# Fitting a minibinder to a DUF427 protein

A loop tyrosine was the landmark of this site on a DUF427 domain-containing protein from Euryhalocaulis. The starting binder, 92 residues long, met the site with its third and fourth helices and the loop joining them.

Target: MSKSAGDHPITIETEPRRVTVEAGGRTIIGANVVLVLKEAGYKPVFYFARDAAAMALLEKSDHVTHCPYKGDATHYHVRTPDGLIENAVWSYENPRDGVSEIKDHLAVYPSKLDMTEH

Starting binder: SEEHRAEAERILKEVLGFSSEQAQRFVDRLENFLEEALLSSFFTPENERDLMDKFIMVFNELYLEMSELGEDLAHDEFAEVAQEVFDLLIRR

A model of the two together, with the target as the first chain:
């Protein structure tokens, strides 16, 4: 599909994938099902339900990023024995209507955490 | 300011992989957009959010037009860069 000027297609699919996210010898996320969000021209992102995450290891950050297509992403630090990995997790807690499926799901920065698909 | 423009160009080169010429052209296009938008509208906190939304959309369109390697970053990582560049170019 060719890219159209001013077009920003987003698809979200539920997929049965075994994915773990680890940091500092700890499992942060362990999921058997993920949402796969694809935006044309950009790397796909896995979104994880919070019940797959060790939420006690997440500390809410003041950092917020804005996406005109998805809304505002809040961020979380990850607690490790060696300290915080800052702003390593994001979440659209009030997403725009077109992407309501990712509400309260978690995504991770792959440069900051160890994600493995099994 | 020249300092803020230079920093925006550095970010484009280091994070998005632009050449110096690409970064300069990109910032020129973004500054032209901002100049036109600011001349034609009120600058308020509400309008700033709307302006930032439009800036990020223009940034996205220009990036995809100029880049053949759109798979290096998730859009969320790209949006963070675009927001940082917006803050640099508008805050003087």

All structures and changes in binding here were computed, not measured. Each round made swaps in the binder and was compared with the baseline, the best design up to that point.

## Round 1

The swaps were glutamate 61 to aspartate, aspartate 72 to glutamate and alanine 79 to valine. The old residues only grazed the target, at Ala5 and Gly6, Lys43, and His66 respectively. With these included, the binder was predicted to outbind the starting design by far, and it became the baseline.

Val79, on helix 4, now packed against target Cys67, while the other two contributed little contact. Added hydrophobic packing was a plausible cause, though the valine was never tested alone.

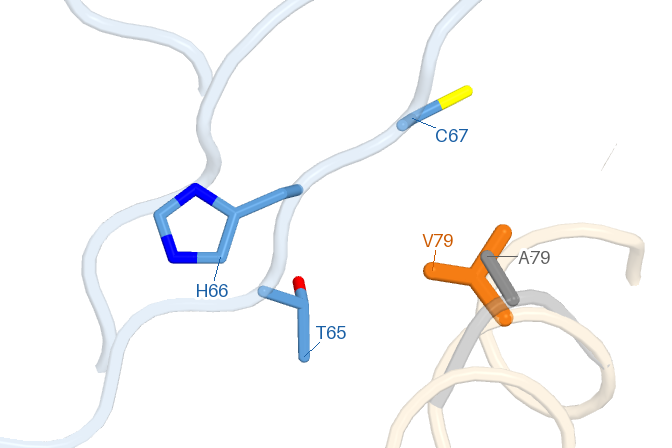
Alanine 79 to valine beside target Thr65, His66 and Cys67, with the old side chain gray, the new one orange and the target blue. The close-ups each come from a single predicted structure, whose polar contacts are dashed; the discussion ignores those that don't recur across predictions.

## Round 2

Helix 4 took aspartate 76 to asparagine and glutamate 77 to valine. Asp76 had formed a salt bridge with target Lys70 and hydrogen bonds with Trp90 and Tyr92, but lay near the like-charged Glu39; Glu77 had leaned on target Tyr109. The variant showed essentially unchanged predicted binding and was set aside.

Asn76 kept the bond to target Tyr92, and both new residues packed on Tyr109. Relief from repulsion may have offset the lost salt bridge.

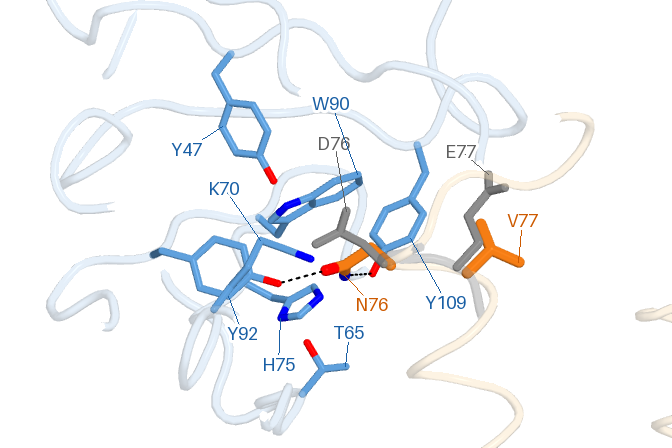
Aspartate 76 to asparagine and glutamate 77 to valine near target Lys70, Trp90, Tyr92 and Tyr109.

## Round 3

Glutamate 71 to proline altered a binder loop residue that had brushed target Gly41, Tyr42 and Lys43. The swap was predicted to reduce affinity sharply and was dropped.

No reliable pose emerged. Proline restricts the backbone and lacks an amide hydrogen, either of which could have upset the loop.

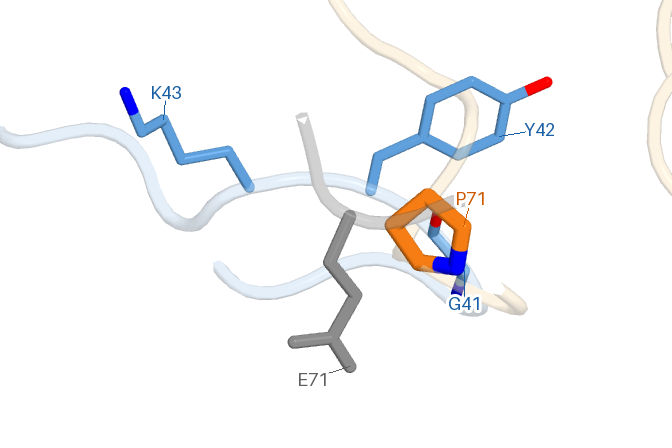
Glutamate 71 to proline, laid onto the baseline pose by target Gly41, Tyr42 and Lys43.

## Round 4

Aspartate 76 to glutamine replaced the acid lying between target Lys70 and Glu39. The modelled association was stronger than the baseline's, and the swap was carried forward.

Gln76 hydrogen-bonded to target Thr65, Tyr92 and Tyr109 and packed on Trp90 and Tyr109. The neutral amide presumably escaped repulsion from Glu39 while reaching partners that the shorter asparagine had not bonded to.

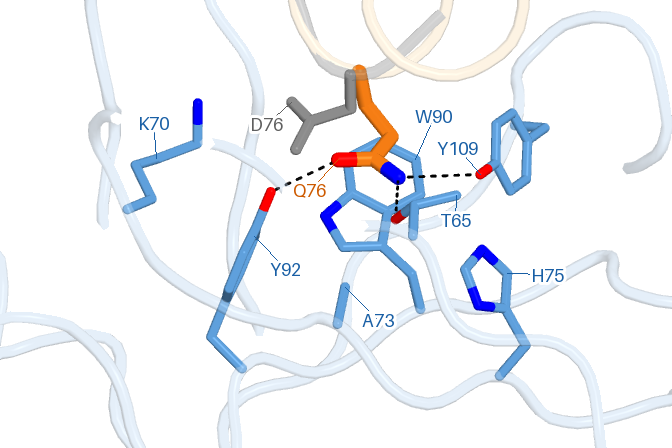
Aspartate 76 to glutamine among target Thr65, Lys70, Trp90, Tyr92 and Tyr109.

## Round 5

Helix 4 received glutamine 76 to asparagine, phenylalanine 78 to methionine and glutamine 83 to isoleucine. Gln76 had held its new hydrogen bonds, Phe78 had rested on target Tyr42, and Gln83 had bonded to the target backbone at Val64 and His66. So altered, the binder was expected to underperform the baseline badly.

It could not be placed with confidence. Shortening one amide and removing another probably cost hydrogen bonds, but the swaps could not be separated.

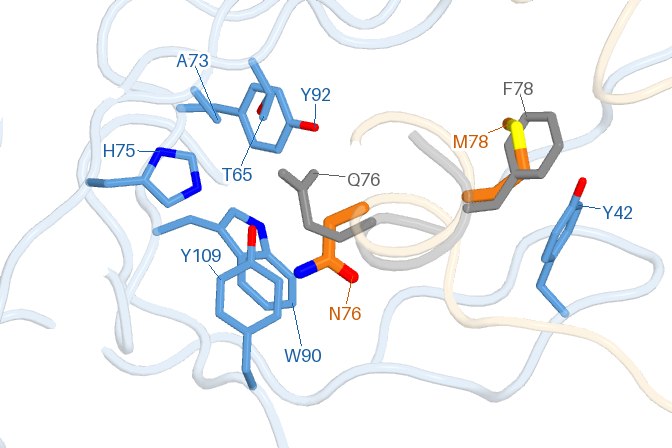
Glutamine 76 to asparagine and phenylalanine 78 to methionine, laid onto the baseline pose near target Tyr42, Thr65 and Tyr92.

## Round 6

Next came isoleucine 56 to methionine, glutamate 71 to aspartate and histidine 75 to aspartate. Ile56 had packed on target Pro68, and Glu71 had skimmed the target's Tyr42 loop. Binder His75 had nestled among target His8, Glu39, Tyr42 and Tyr69, hydrogen-bonding to Glu39 and Lys70. The variant showed greatly reduced predicted binding.

Its pose was uncertain. Putting an acid beside target Glu39 was the likeliest culprit, though unproven.

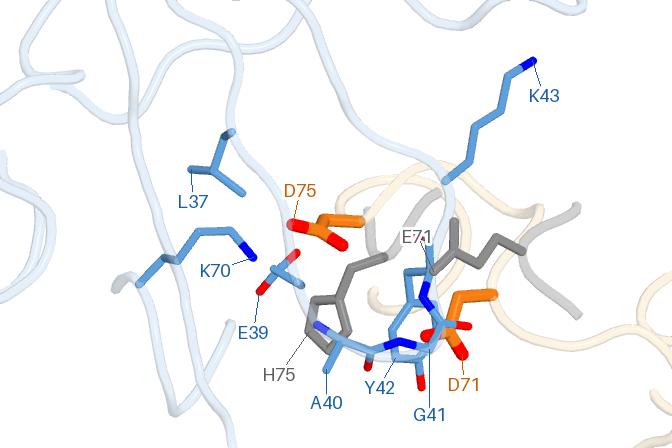
Histidine 75 to aspartate and glutamate 71 to aspartate, laid onto the baseline pose near target Glu39, Tyr42 and Lys70.

## Round 7

Alanine 74 to isoleucine enlarged a binder loop residue in glancing contact with target Tyr42, Lys43 and Val45. This was computed to be a strongly affinity-reducing change.

No dependable complex formed in the model. The alanine's light contact evidently did not mean spare room, and a branched side chain may have crowded the loop.

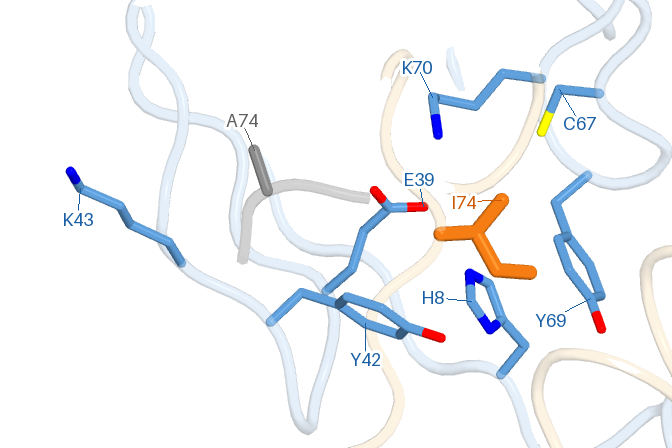
Alanine 74 to isoleucine, laid onto the baseline pose near target Glu39, Tyr42 and Lys43.

## Round 8

Leucine 64 to proline was paired with glutamate 77 to arginine. Leu64 had covered target Gly41 and Tyr42, and Glu77 had touched target Tyr109. The predicted association was far weaker than the baseline's.

The binder found no convincing position. Proline probably distorted helix 3, although the charge reversal may also have mattered.

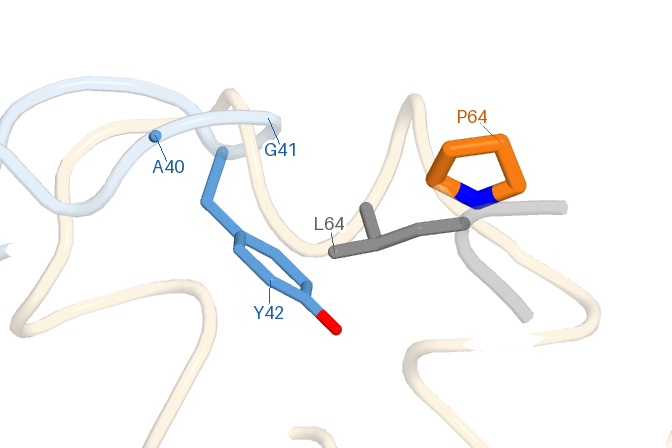
Leucine 64 to proline, laid onto the baseline pose by target Ala40, Gly41 and Tyr42.

## Round 9

The swaps were arginine 49 to glutamine and glutamine 76 to glutamate. Arg49, on helix 3, had bonded to target His66 and paired with target Asp72; Gln76 had bonded to target Thr65, Tyr92 and Tyr109. With both included, the binder was predicted to fall far behind the baseline.

Gln49 merely packed on target His66. Glu76 recovered the salt bridge to target Lys70, but sat near Glu39 and lost the Thr65 and Tyr109 bonds. Either swap could have accounted for the decline.

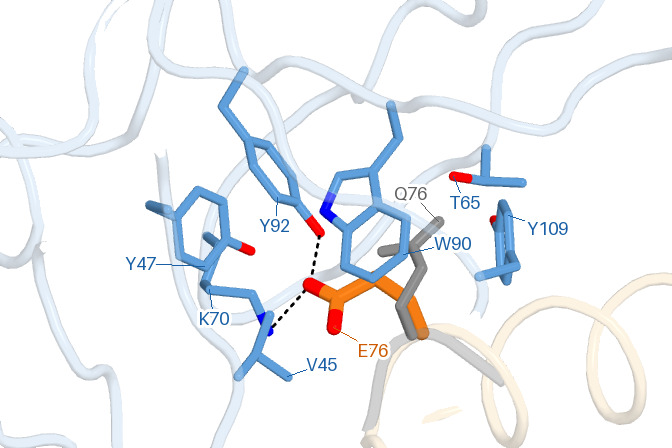
Glutamine 76 to glutamate among target Tyr47, Lys70, Trp90 and Tyr92.

## Round 10

Isoleucine 56 to lysine changed a helix 3 residue seated on target Pro68. The variant showed much poorer predicted binding.

Lys56 still touched Pro68 and gained a hydrogen bond to the backbone of target His66, but binder Met52 lost its packing there. The new bond probably could not repay the cost of bringing a charge into a hydrophobic contact.

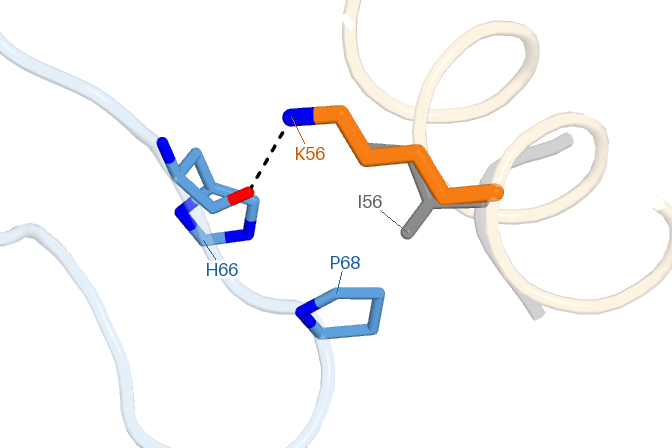
Isoleucine 56 to lysine beside target His66 and Pro68.

## Round 11

Glutamate 72 to methionine accompanied glutamine 76 to tyrosine. Glu72 had hardly met target Lys43, whereas Gln76 had fitted against target Thr65, Trp90, Tyr92 and Tyr109. The pair was predicted to lower affinity steeply.

No trustworthy pose resulted. A tyrosine may have been too bulky for a pocket already lined with rings.

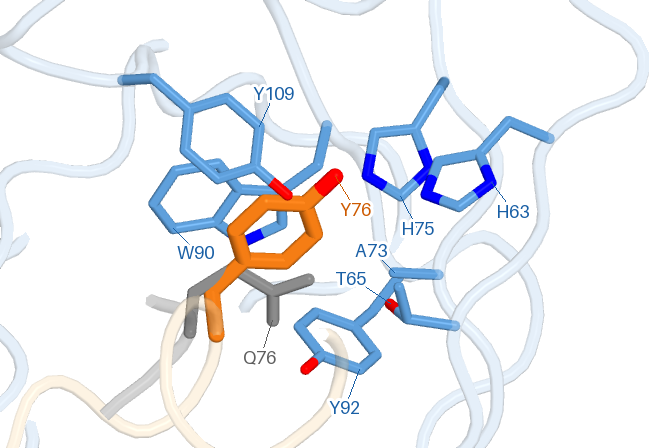
Glutamine 76 to tyrosine, laid onto the baseline pose among target Thr65, Trp90, Tyr92 and Tyr109.

## Round 12

Aspartate 61 to lysine came with glutamate 71 to glutamine. Asp61 had grazed target Lys3, Ser4 and Ala5, and Glu71 the target's Tyr42 loop. The modelled association was about as strong as before, so the baseline stood.

Lys61 made no lasting contact, and Gln71 packed on target Gly41. Neither acid appeared to be essential.

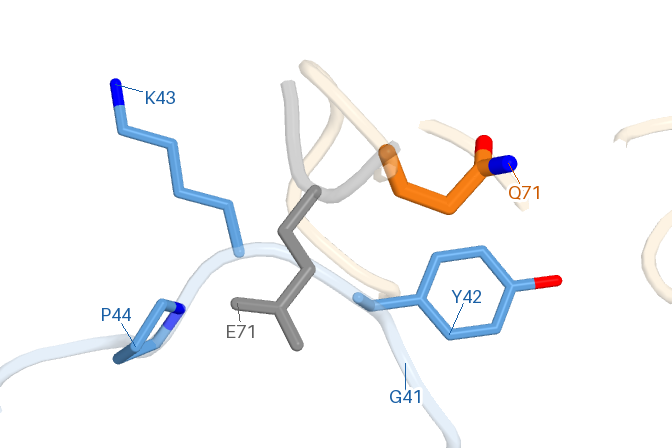
Glutamate 71 to glutamine beside target Gly41, Tyr42 and Lys43.

## Round 13

Helix 3 took aspartate 53 to methionine and tyrosine 63 to leucine. Asp53 had touched target Pro68 and formed a salt bridge with Arg96; Tyr63 had packed on target Tyr42. Carrying these, the binder was expected to do far worse than the baseline.

Its placement was unresolved. Losing the charge pair, the aromatic contact or both may have been responsible.

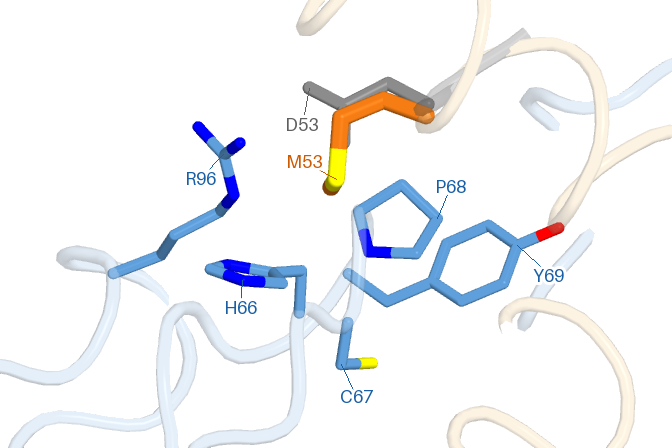
Aspartate 53 to methionine, laid onto the baseline pose near target Pro68 and Arg96.

## Round 14

Glutamate 77 to phenylalanine put a ring where the acid had leaned on target Tyr109. The variant showed severely reduced predicted binding.

There was no credible pose to inspect. Valine had been tolerated here in round 2, alongside another swap, so bulk seemed a likelier problem than lost charge.

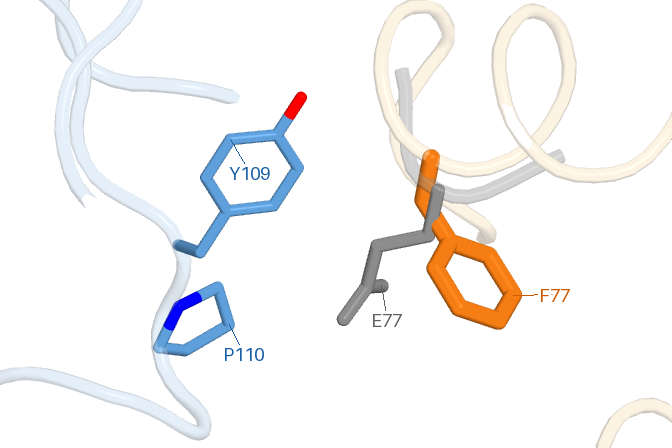
Glutamate 77 to phenylalanine, laid onto the baseline pose by target Tyr109 and Pro110.

## Round 15

The swaps were glutamate 72 to lysine and glutamine 83 to tryptophan. Glu72 had brushed target Lys43, and Gln83 had bonded to the backbone of target Val64 and His66. Together they were computed to weaken affinity greatly.

Trp83 packed on target Thr65 and His66 but kept only the His66 bond, and binder Asp53 lost its salt bridge to target Arg96. The large ring may have shifted the binder, or Lys72 may have been repelled by target Lys43.

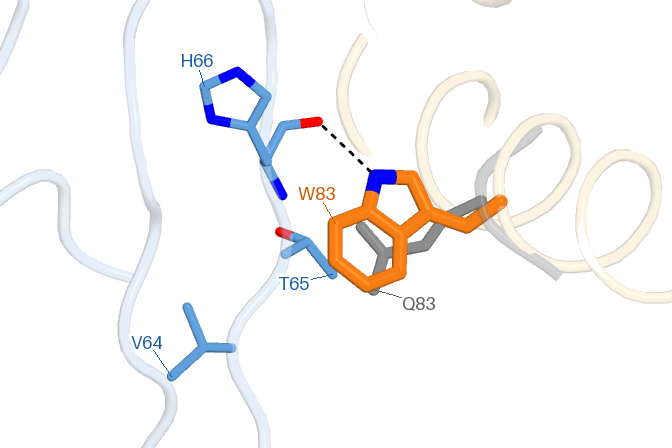
Glutamine 83 to tryptophan against target Val64, Thr65 and His66.

## Round 16

This round combined glutamate 65 to glutamine, leucine 73 to serine and histidine 75 to tyrosine. Glu65 had no regular partner, Leu73 shared a backbone hydrogen bond with target Lys43, and binder His75 bonded to target Glu39 and Lys70. The predicted association was much weaker than the baseline's.

Gln65 stayed clear of the target, Ser73 lost the backbone bond, and Tyr75 packed in the histidine's pocket without its hydrogen bonds. Packing alone apparently could not replace those polar contacts.

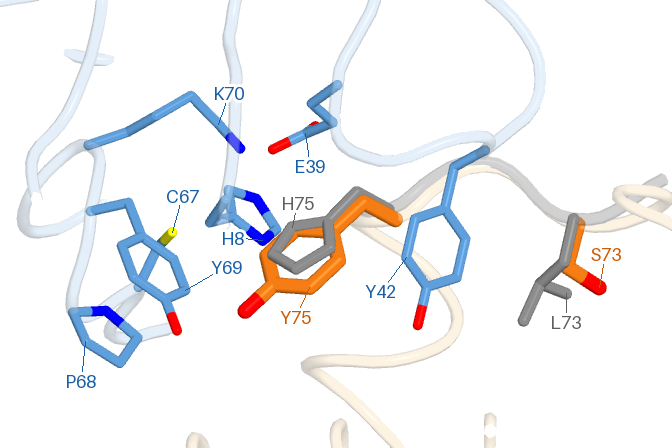
Histidine 75 to tyrosine and leucine 73 to serine near target His8, Glu39, Tyr42 and Lys70.

## Round 17

The swaps were glutamate 71 to valine, glutamate 72 to aspartate and glutamate 77 to alanine. The first two had skimmed the target around Lys43, and the third had packed on target Tyr109. With these, the binder was predicted to trail the baseline by a wide margin.

No firm pose emerged, and the modest contacts at stake did not explain why.

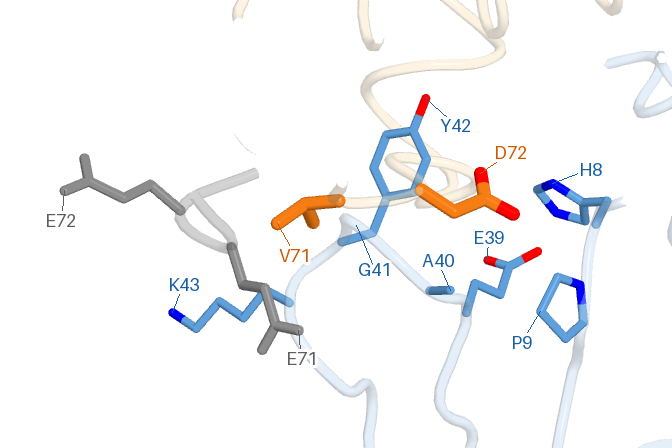
Glutamate 71 to valine and glutamate 72 to aspartate, laid onto the baseline pose near target Gly41, Tyr42 and Lys43.

## Round 18

Methionine 57 to tyrosine joined leucine 64 to isoleucine and phenylalanine 78 to leucine. Met57 had packed on target Ala5, Pro68 and Tyr69, and the other two on Tyr42, with Leu64 also reaching Gly41. The variant showed about the same predicted binding and was not kept.

Tyr57 still covered target Pro68 and Tyr69, while Ile64 and Leu78 stayed on Tyr42. These positions seemed to need hydrophobic surface more than an exact shape.

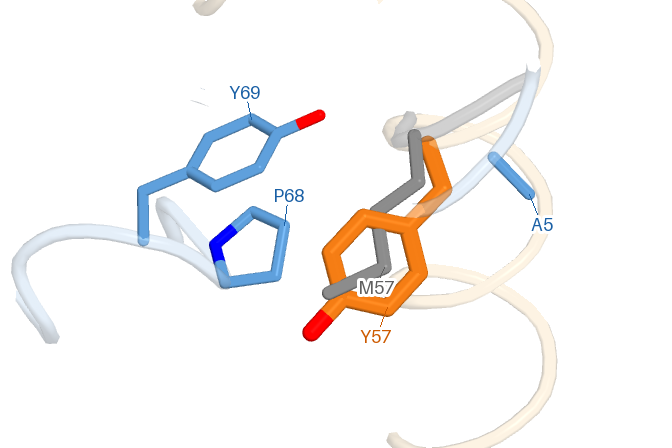
Methionine 57 to tyrosine beside target Ala5, Pro68 and Tyr69.

## Round 19

Glycine 70 to alanine was paired with glutamine 83 to asparagine. Gly70, in the binder loop, had barely reached target Gly41; Gln83 had bonded to the backbone of target Val64 and His66. The combination was predicted to enhance affinity and became the baseline.

Ala70 packed on target Tyr42, and binder Glu71 gained a backbone hydrogen bond to target Gly41. Asn83 kept the bond to target His66 and packed on Thr65. A better-seated loop was a plausible explanation, though neither swap was isolated.

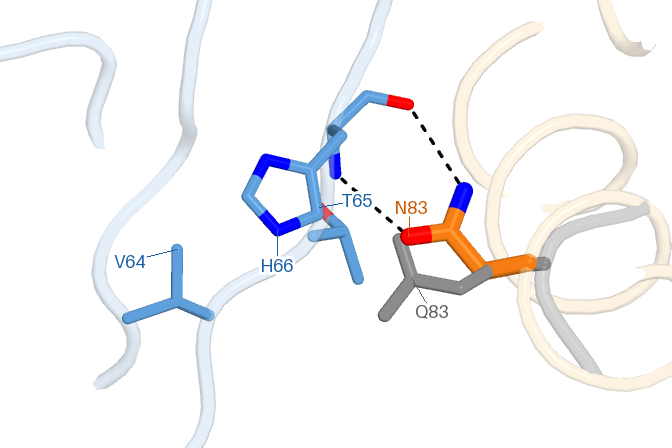
Glutamine 83 to asparagine beside target Val64, Thr65 and His66.

## What the target favored

The best design came from round 19 and was predicted to bind far better than the start. It carried Asp61, Glu72 and Val79 from round 1, Gln76 from round 4, and Ala70 and Asn83.

Final binder: SEEHRAEAERILKEVLGFSSEQAQRFVDRLENFLEEALLSSFFTPENERDLMDKFIMVFNDLYLEMSELAEELAHQEFVEVANEVFDLLIRR

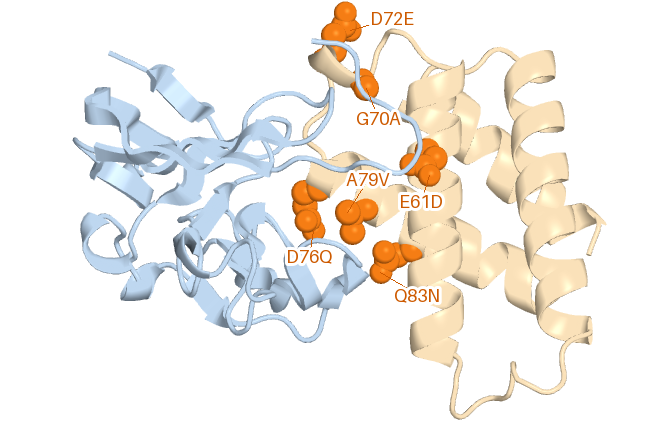
The whole final complex, with the target pale blue, the binder pale orange and side chains that differ from the start as orange spheres.

The predictions favored surrounding target Tyr42 with binder Tyr63, a small Ala70, hydrophobic residues at 64 and 78, and a hydrogen-bonding Asn60. Target Pro68 suited nonpolar cover from binder positions 56 and 57, and target Cys67 a valine at 79.

The favored polar contacts were binder His75 against target Glu39 and Lys70, Gln76 in the target's aromatic pocket, Glu80 against target His63 and Tyr109, and a small amide at 83 against the target backbone. Binder Arg49 and Asp53 supplied complementary charges for target Asp72 and Arg96, while the binder loop bonded backbone to backbone with target Gly41 and Lys43.

On the binder, the predictions argued against proline at 71, lysine at 56 and added bulk at 74 or 77. Less certainly, because those swaps came with others, they also disfavored proline at 64, serine at 73, replacing His75, glutamate at 76 and large rings at 76 or 83.